The target is a DUF3558 domain-containing protein from Nonomuraea, possibly a single domain of it. Its binding site lies across several strands, a loop and neighboring helices.

Target sequence: MRRLAPAILTLALAACGAGPPAVDAGGPTGGPTGAPPGPSPSPAPIGPSMSCGSVPVTITYVPEGLSRGPRFGRIKSLTRPLEVHGLSWRGAGEELRVGVVCGVHSAERFATLVTRSSLVAHHGKPALHWRTRGDVRNFMWLERPGTAVYVAATPGLARELAEIADGVTP

Starting nanobody: EVQLVESGGGLVQPGGSLTLSCAASGSTSGISIMAWYRQAPGKKRELVAGITDNLIAFNMDSVKGRFTISRDNAKNSVYLQMNSLRAEDTAVYYCAARGLYDPDLFYWGQGTLVTVSS

The two are predicted to dock like this:
């Protein structure tokens, strides 16, 4: 069974944008692997995860044709500096970014984190949607006190955004 | 299509209370979040409070502790209980709703005037 049908409204943001922007990020990070690494014999897939120091969220869906890219630790759109732990994927001139934003403990503080954003919901949780340079689609929801989840996609991946967001499990 | 109708505005003394109501009608099954905004004379419209379809509610700092948003999903209605009203709360209050299907489309009510006389 895949994720529920498009619970995240397809973000058909009509804008004339330039080509996809570049992003700043640290090096790649994978799921848990030991050194010397042997693959886990587990039959269940273990996707990359990230946390704000406690319960992680796990990325269970990345569109085909993308490879792990650099990590990122900053989201320029935020109205104040917050701790960010993010991973990126790149391919065919497109980029996907998924991360956690830490230190946001209430919906009230969350709702003000991005100026020029649309207040929406993701599975009943407060969420923000906005666009940045190059028509990059940005989506963030308050998963729980202390942890917001951020997803961003270049225009060629915009149709995937809802499924990607649904695939980030707590 | 969704229509939003606000009611309950009026004139109230400082320190008083007032309850705003917003009834949604039409194709309401896709509404994911409802919110109250307000616009004071000469000011930009600002978010006051929001509530999701799972009843996760929040109030902005300017009204925290004084206003409470609530939602009755069976009646497709959202309410704003306003207590300890102040002159700076004078504004036209607007109900807003966002659909699950297209987040670029949202619905506004006509607005209801709240005047807090000092």
């Amino acid at each position: 069974m895949r994720r529920l049908a498009p619970a995240i409204l397809t973000l058909a943001l009509a804008a004339c944008g330039a080509g996809p922007p570049a992003v700043d990020a640290g090096g790649p990070t994978g799921g848990p692997t030991g050194a010397p690494p042997g693959p886990s014999p587990s039959p269940a897939p273990i996707g990359p995860s990230m946390s704000c120091g406690s319960v992680p969220v796990t990325i269970t869906y990345v569109p085909e044709g993308l490879s792990r890219g650099p990590r990122f630790g900053r989201i320029k759109s935020l109205t104040r500096p917050l701790e960010v732990h993010g991973l990126s994927w790149r391919g065919a001139g497109e980029e996907l970014r998924v991360g956690v934003v830490c230190g946001v403990h209430s919906a009230e503080r969350f709702a003000t984190l991005v100026t020029r954003s649309s207040l929406v919901a993701h599975h009943g949780k407060p969420a923000l949607h906005w666009r940045t340079r190059g028509d990059v689609r940005n989506f963030m929801w308050l998963e729980r006190p202390g942890t917001a989840v951020y997803v961003a996609a270049t225009p060629g991946l915009a149709r995937e955004l809802a499924e990607i967001a649904d695939g980030v499990t707590p | 299509e969704v229509q939003l109708v606000e009611s309950g505005g009026g004139l109230v003394q400082p320190g008083g209370s007032l309850t705003l109501s917003c009834a949604a009608s039409g194709s309401t099954s896709g509404i994911s979040i409802m919110a109250w905004y307000r616009q004071a004379p000469g000011k930009k419209r600002e978010l006051v409070a929001g509530i999701t379809d799972n009843l996760i509610a929040f109030n902005m700092d300017s009204v925290k502790g004084r206003f409470t948003i609530s939602r009755d999903n069976a009646k497709n209605s959202v309410y704003l209980q306003m207590n300890s009203l102040r002159a700076e709360d004078t504004a036209v209050y607007y109900c807003a709703a966002r659909g699950l299907y297209d987040p670029d489309l949202f619905y506004w009510g006509q607005g209801t005037l709240v005047t807090v006389s000092s």

All structures and outcomes here are computed predictions, not measurements. Numbering is sequential along each chain and follows no antibody scheme. Substitutions are always in the binder, and the residues they touch are the target's. Each variant is built on and compared with the working design, the best so far.

## Variant 1

Asn59 in CDR2 grazes target Glu108. What does tyrosine in its place do?

Prediction: It is expected to hurt. No reliable pose emerges, so contacts cannot explain why.

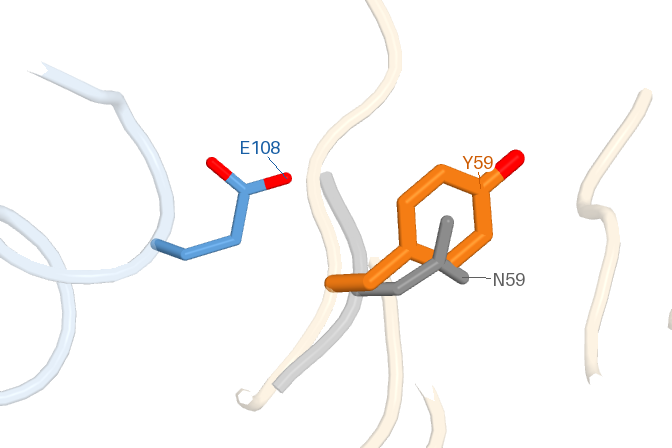
Tyrosine (orange) in place of Asn59 (gray), with target Glu108 (blue). Throughout, dashed lines are the polar contacts of just the one model drawn; the discussion ignores those that don't recur across predictions.

## Variant 2

What if tyrosine in place of Asn59, near Glu108, comes with tryptophan in place of CDR3's Pro103, which brushes Ser118 and Val120?

Prediction: The modelled interface deteriorates. The pose is uncertain, leaving tryptophan's own effect unclear.

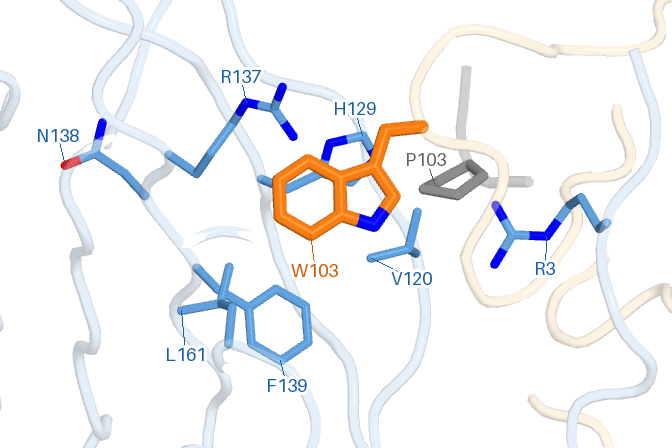
Tryptophan in place of Pro103, with target residues including Val120, His129 and Leu161.

## Variant 3

How does tyrosine in place of Asn59 fare with methionine in place of Arg98, which lightly touches Ser118, Leu119 and Val120?

Prediction: The pair is predicted to destabilize the complex, and no dependable new contacts appear.

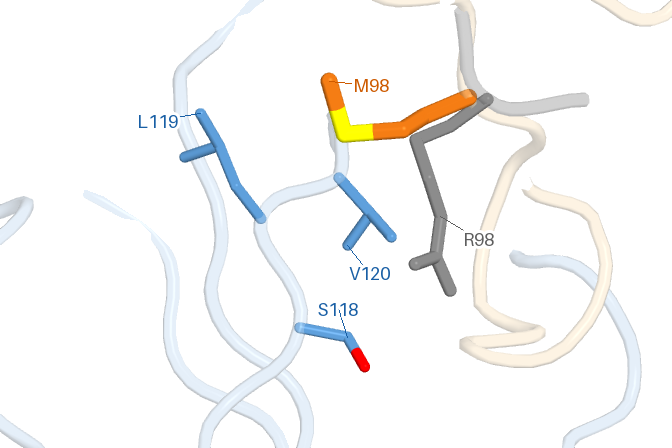
Methionine in place of Arg98, overlaid on the earlier pose with target Ser118, Leu119 and Val120.

## Variant 4

Ser32 skims target Ala121, while Phe58 rests against Ala107, Glu108, Ala111 and Leu119. What follows from isoleucine in place of Ser32 and threonine in place of Phe58?

Prediction: Together they are expected to hurt, and the pose is unresolved. Threonine may be too small for this largely nonpolar patch, though either substitution could be responsible.

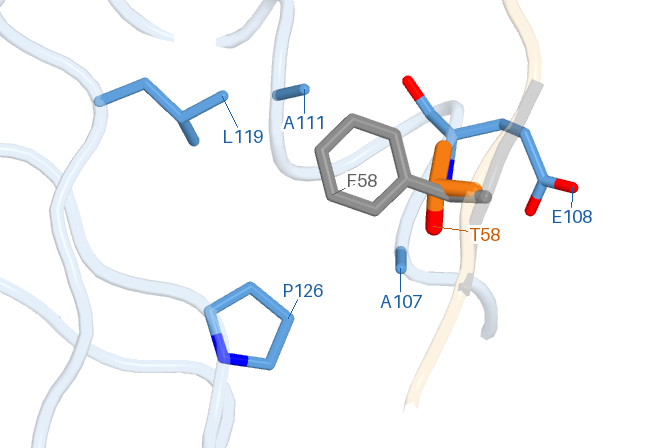
Threonine in place of Phe58, overlaid on the earlier pose with target Ala107, Glu108, Ala111 and Leu119.

## Variant 5

Pro103 only brushes target Ser118 and Val120. What does tryptophan in its place do alone?

Prediction: The modelled interface improves, and Trp103 joins the working design. It lies against target His129, Trp130, Arg137 and Leu161, its broad ring probably covering surface that proline cannot reach. Binder Ser32 also settles against Ala121 and hydrogen-bonds to its backbone.

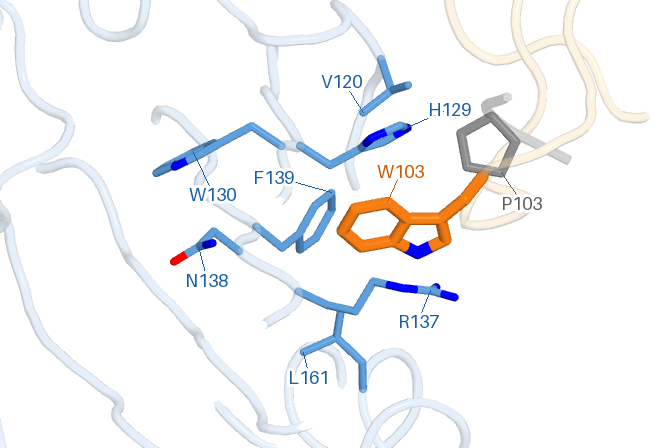
Tryptophan in place of Pro103, with target His129, Trp130, Arg137 and Leu161.

## Variant 6

Asn54 rests on target Gly124. Tyr101 hydrogen-bonds to His122 and Asp166 and sits against His122, Phe139 and Ala162. What about proline in place of Asn54 and phenylalanine in place of Tyr101?

Prediction: This is expected to hurt, and no trustworthy pose results. Proline restricts the backbone and phenylalanine lacks tyrosine's hydroxyl, but their effects cannot be separated.

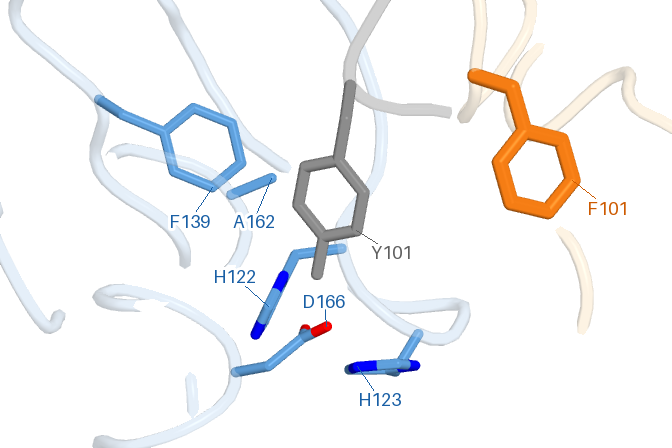
Phenylalanine in place of Tyr101, overlaid on the earlier pose with target His122, Phe139, Ala162 and Asp166.

## Variant 7

Arg98 now hydrogen-bonds to target Ser118 and lies along Ser118 and Val120. What happens with phenylalanine in its place?

Prediction: The modelled interface deteriorates sharply, with no convincing pose. A rigid, nonpolar ring probably cannot reproduce arginine's flexible reach and polar tip.

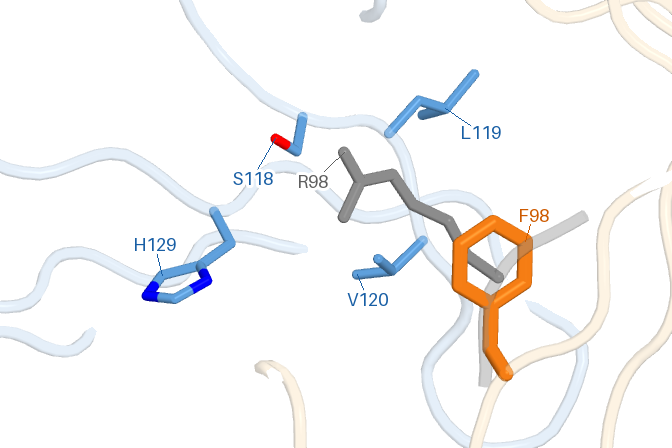
Phenylalanine in place of Arg98, with target Ser118, Leu119, Val120 and His129.

## Variant 8

Tyr101 touches target His122, Phe139, Ala162 and Asp166. How does serine fare in its place?

Prediction: The modelled interface holds about level, and Tyr101 stays. Serine makes no lasting contact, binder Ser32 loses Ala121, and Trp103 loses Trp130. Tyrosine's contacts apparently matter less than the structure suggests.

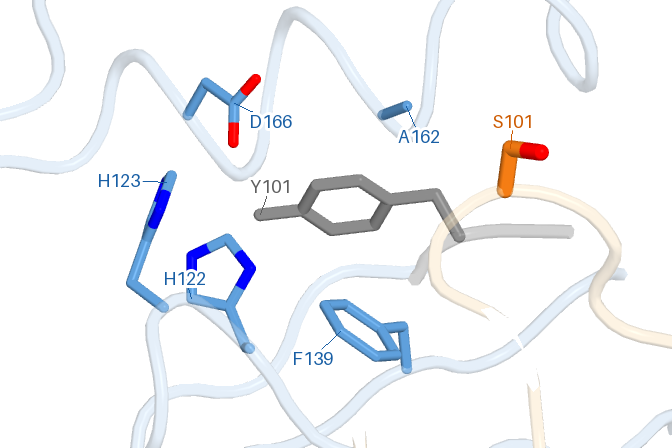
Serine in place of Tyr101, with target His122, Phe139, Ala162 and Asp166.

## Variant 9

Ile33 in CDR1 presses on target Leu119 and Val120, and Asn54 on Gly124. What comes of tyrosine in place of Ile33 and phenylalanine in place of Asn54?

Prediction: They are predicted to destabilize the complex greatly. No reliable pose forms, perhaps because one or both rings crowd a close fit.

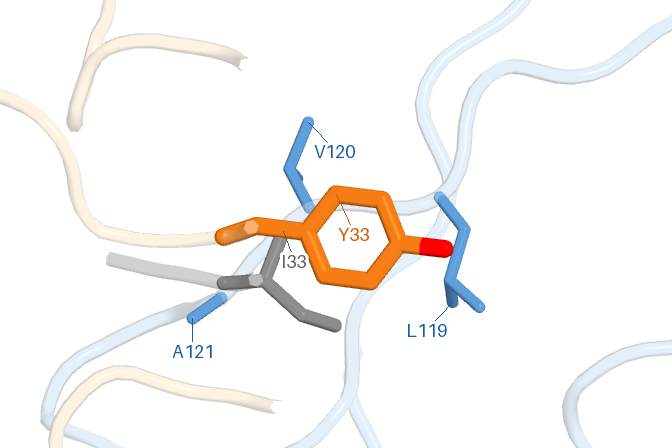
Tyrosine in place of Ile33, with target Leu119, Val120 and Ala121.

## Variant 10

Phe58 covers the patch around target Ala111, and Tyr101 reaches His122 and its neighbors. What about arginine in place of Phe58 and leucine in place of Tyr101?

Prediction: The pair is expected to hurt badly, and the pose is uncertain. Since position 101 tolerates serine, the likelier cause is putting a charge on Phe58's mostly nonpolar patch, though that is not tested alone.

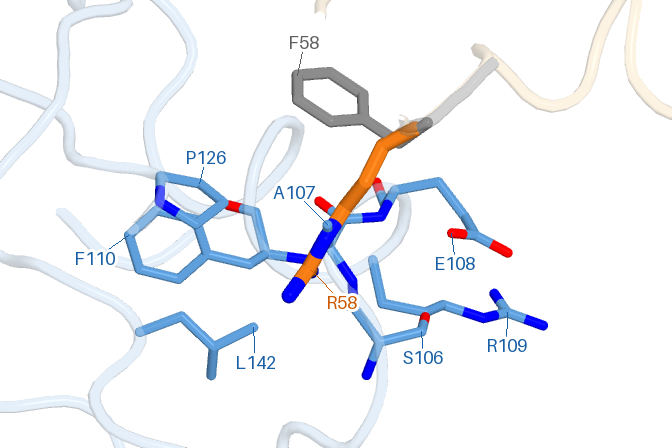
Arginine in place of Phe58, overlaid on the earlier pose with target Ala107, Glu108, Arg109 and Pro126.

## Variant 11

Tyr101 sits by target His122, and Trp103 against His129, Trp130, Arg137 and Leu161. What do asparagine in place of Tyr101 and serine in place of Trp103 do?

Prediction: The modelled interface deteriorates. Neither new residue holds a contact, the pose shifts, and binder Ser32 and Thr52 lose Ala121. Removing the tryptophan ring is a plausible cause.

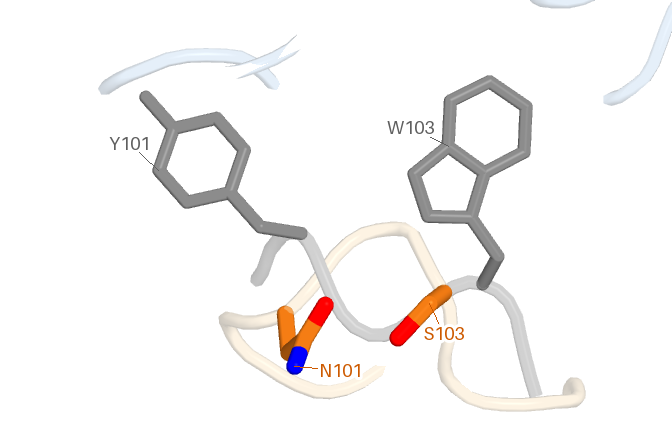
Asparagine in place of Tyr101 and serine in place of Trp103, with the earlier binder overlaid on the new pose.

## Variant 12

Asn59 grazes target Glu108, and Leu100 skims Ala121 and His122. What of tyrosine in place of Asn59 with glycine in place of Leu100?

Prediction: Little change is expected, and neither is kept. Tyr59 grazes Glu108, Gly100 brushes Val120 and Ala121, and binder Phe58 loses Glu108. Only the glycine distinguishes this from variant 2, so it may offset tyrosine's cost.

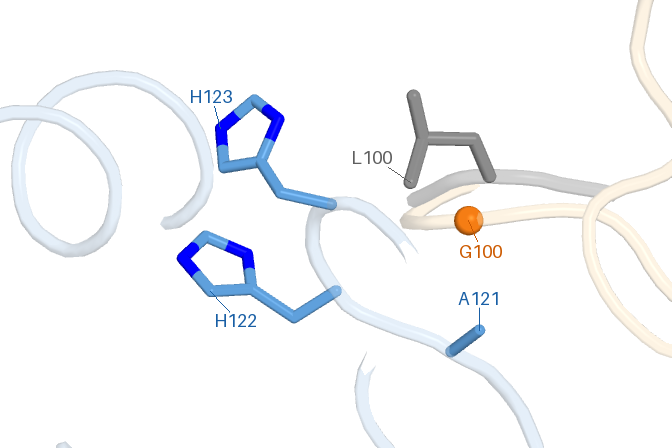
Glycine in place of Leu100, with target Ala121, His122 and His123.

## Variant 13

Asp53 just reaches target Gly124. Does asparagine in its place matter?

Prediction: The modelled interface is about the same, and Asp53 stays. Asparagine lightly touches Ala121 and Gly124, and the lost charge seems unimportant here.

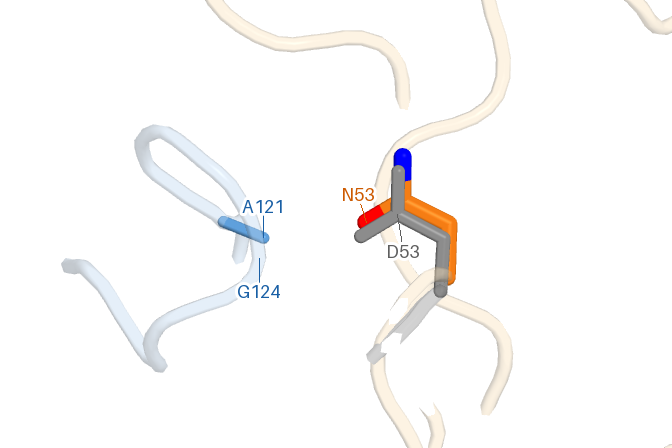
Asparagine in place of Asp53, with target Ala121 and Gly124.

## Variant 14

Asn54 rests on target Gly124, while Phe106 has no lasting contact. What follows from glycine in place of Asn54 and histidine in place of Phe106?

Prediction: They are predicted to stabilize the complex, and both enter the working design. Gly54 only grazes Gly124, His106 holds no contact, and binder Trp103 loses Trp130. These contacts do not explain the gain, although glycine might ease the CDR2 turn.

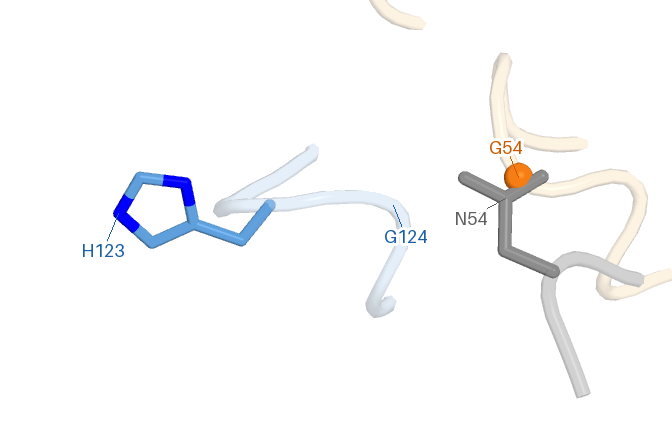
Glycine in place of Asn54, with target His123 and Gly124.

## Variant 15

Arg98 hydrogen-bonds to target Ser118 and leans on Val120. How does isoleucine do in its place?

Prediction: It is expected to hurt greatly. Isoleucine keeps Val120 but loses Ser118, while binder Met60 and Lys64 lose their packing and salt bridge, respectively, with Glu108. As with phenylalanine, nonpolar bulk seems a poor substitute for arginine.

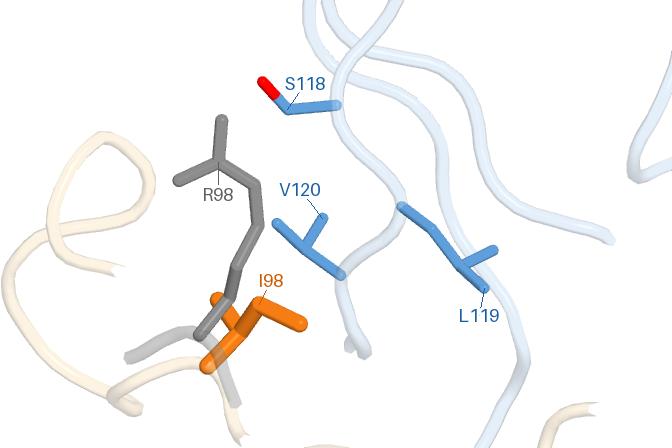
Isoleucine in place of Arg98, with target Ser118, Leu119 and Val120.

## Variant 16

In the current working design, Tyr101 has no persistent target contact. What does alanine in its place do?

Prediction: The complex is predicted to be about as stable, and Tyr101 stays. Alanine holds no contact either, again suggesting that the ring is dispensable.

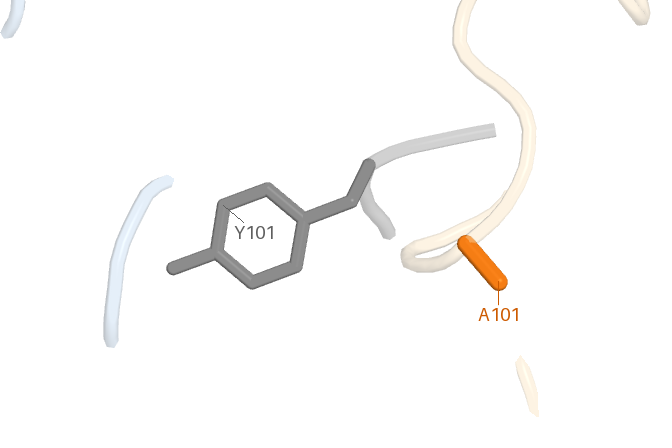
Alanine in place of Tyr101, with the earlier binder overlaid on the new pose.

## Variant 17

Gly99 brushes target Val120, and His106 holds no contact. What about lysine in place of Gly99 and glutamate in place of His106?

Prediction: The pair is expected to help, and both are carried forward. Lys99 merely brushes Val120 and Glu106 has no steady partner on the target, so the contacts leave this unexplained.

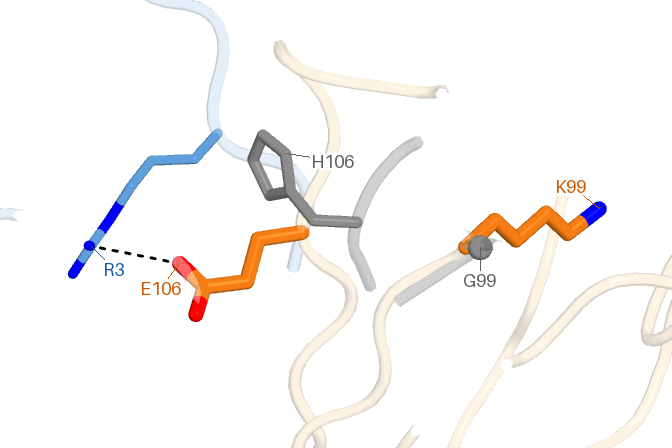
Lysine in place of Gly99 and glutamate in place of His106, with target Arg3.

## Variant 18

Asp53 skims target Ala121 and Gly124, and Asn59 grazes Glu108. What happens with serine in place of Asp53 and tyrosine in place of Asn59?

Prediction: The modelled interface deteriorates severely. Ser53 just reaches Gly124, Tyr59 grazes Glu108, and binder Met60 loses Glu108. Tyrosine may disturb its neighbors' packing, but serine could share the blame.

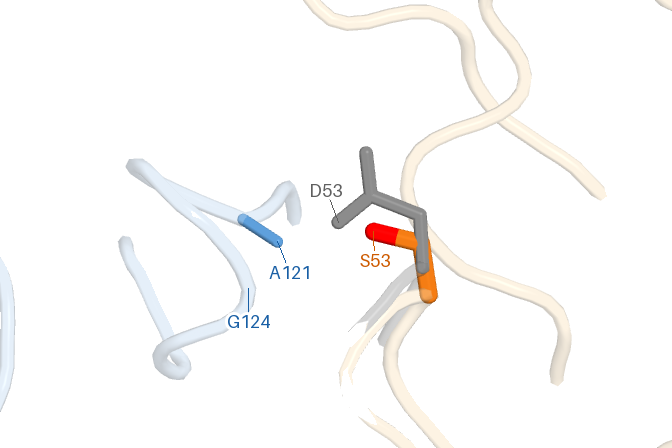
Serine in place of Asp53, with target Ala121 and Gly124.

## What the predictions favor

The best design is variant 17, predicted to be far better than the start. It carries Gly54, Lys99, Trp103 and Glu106.

Final sequence: EVQLVESGGGLVQPGGSLTLSCAASGSTSGISIMAWYRQAPGKKRELVAGITDGLIAFNMDSVKGRFTISRDNAKNSVYLQMNSLRAEDTAVYYCAARKLYDWDLEYWGQGTLVTVSS

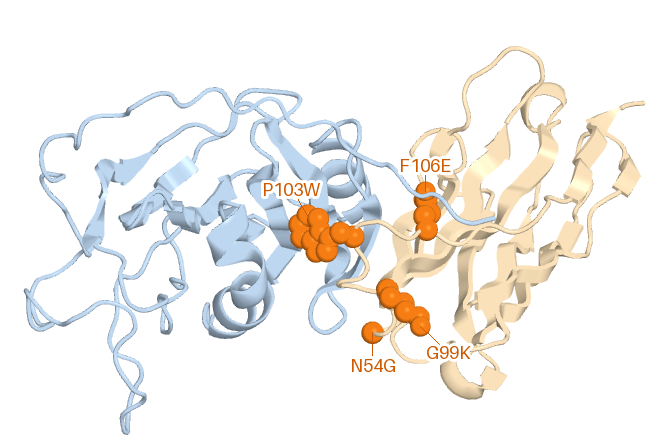
The final complex, with the target pale blue, the binder pale orange and side chains that differ from the start as orange spheres.

The predictions favor nonpolar cover for target Leu119, Val120 and the nearby helix, supplied by binder Ile33, Leu47 and Phe58. They also favor a large aromatic at 103, against target His129 and Leu161, and arginine at 98, along Ser118 and Val120.

Around this core, the binder's small polar Ser32 and Thr52 hydrogen-bond to the backbone of target Ala121 and Gly124. Ile56 rests on Lys125 and Pro126, and Met60 on Glu108. Binder Lys64 and Asp104 form salt bridges with target Glu108 and Arg131, respectively. Position 101 tolerates small residues, while Gly54, Lys99 and Glu106 are supported only as parts of paired substitutions.

The predictions argue against nonpolar replacements for Arg98 and, in most settings, tyrosine at 59. Less certainly, because the evidence comes from pairs, they disfavor polar or charged residues at 58, a small residue at 103, proline at 54 and bulky rings at 33 or 54.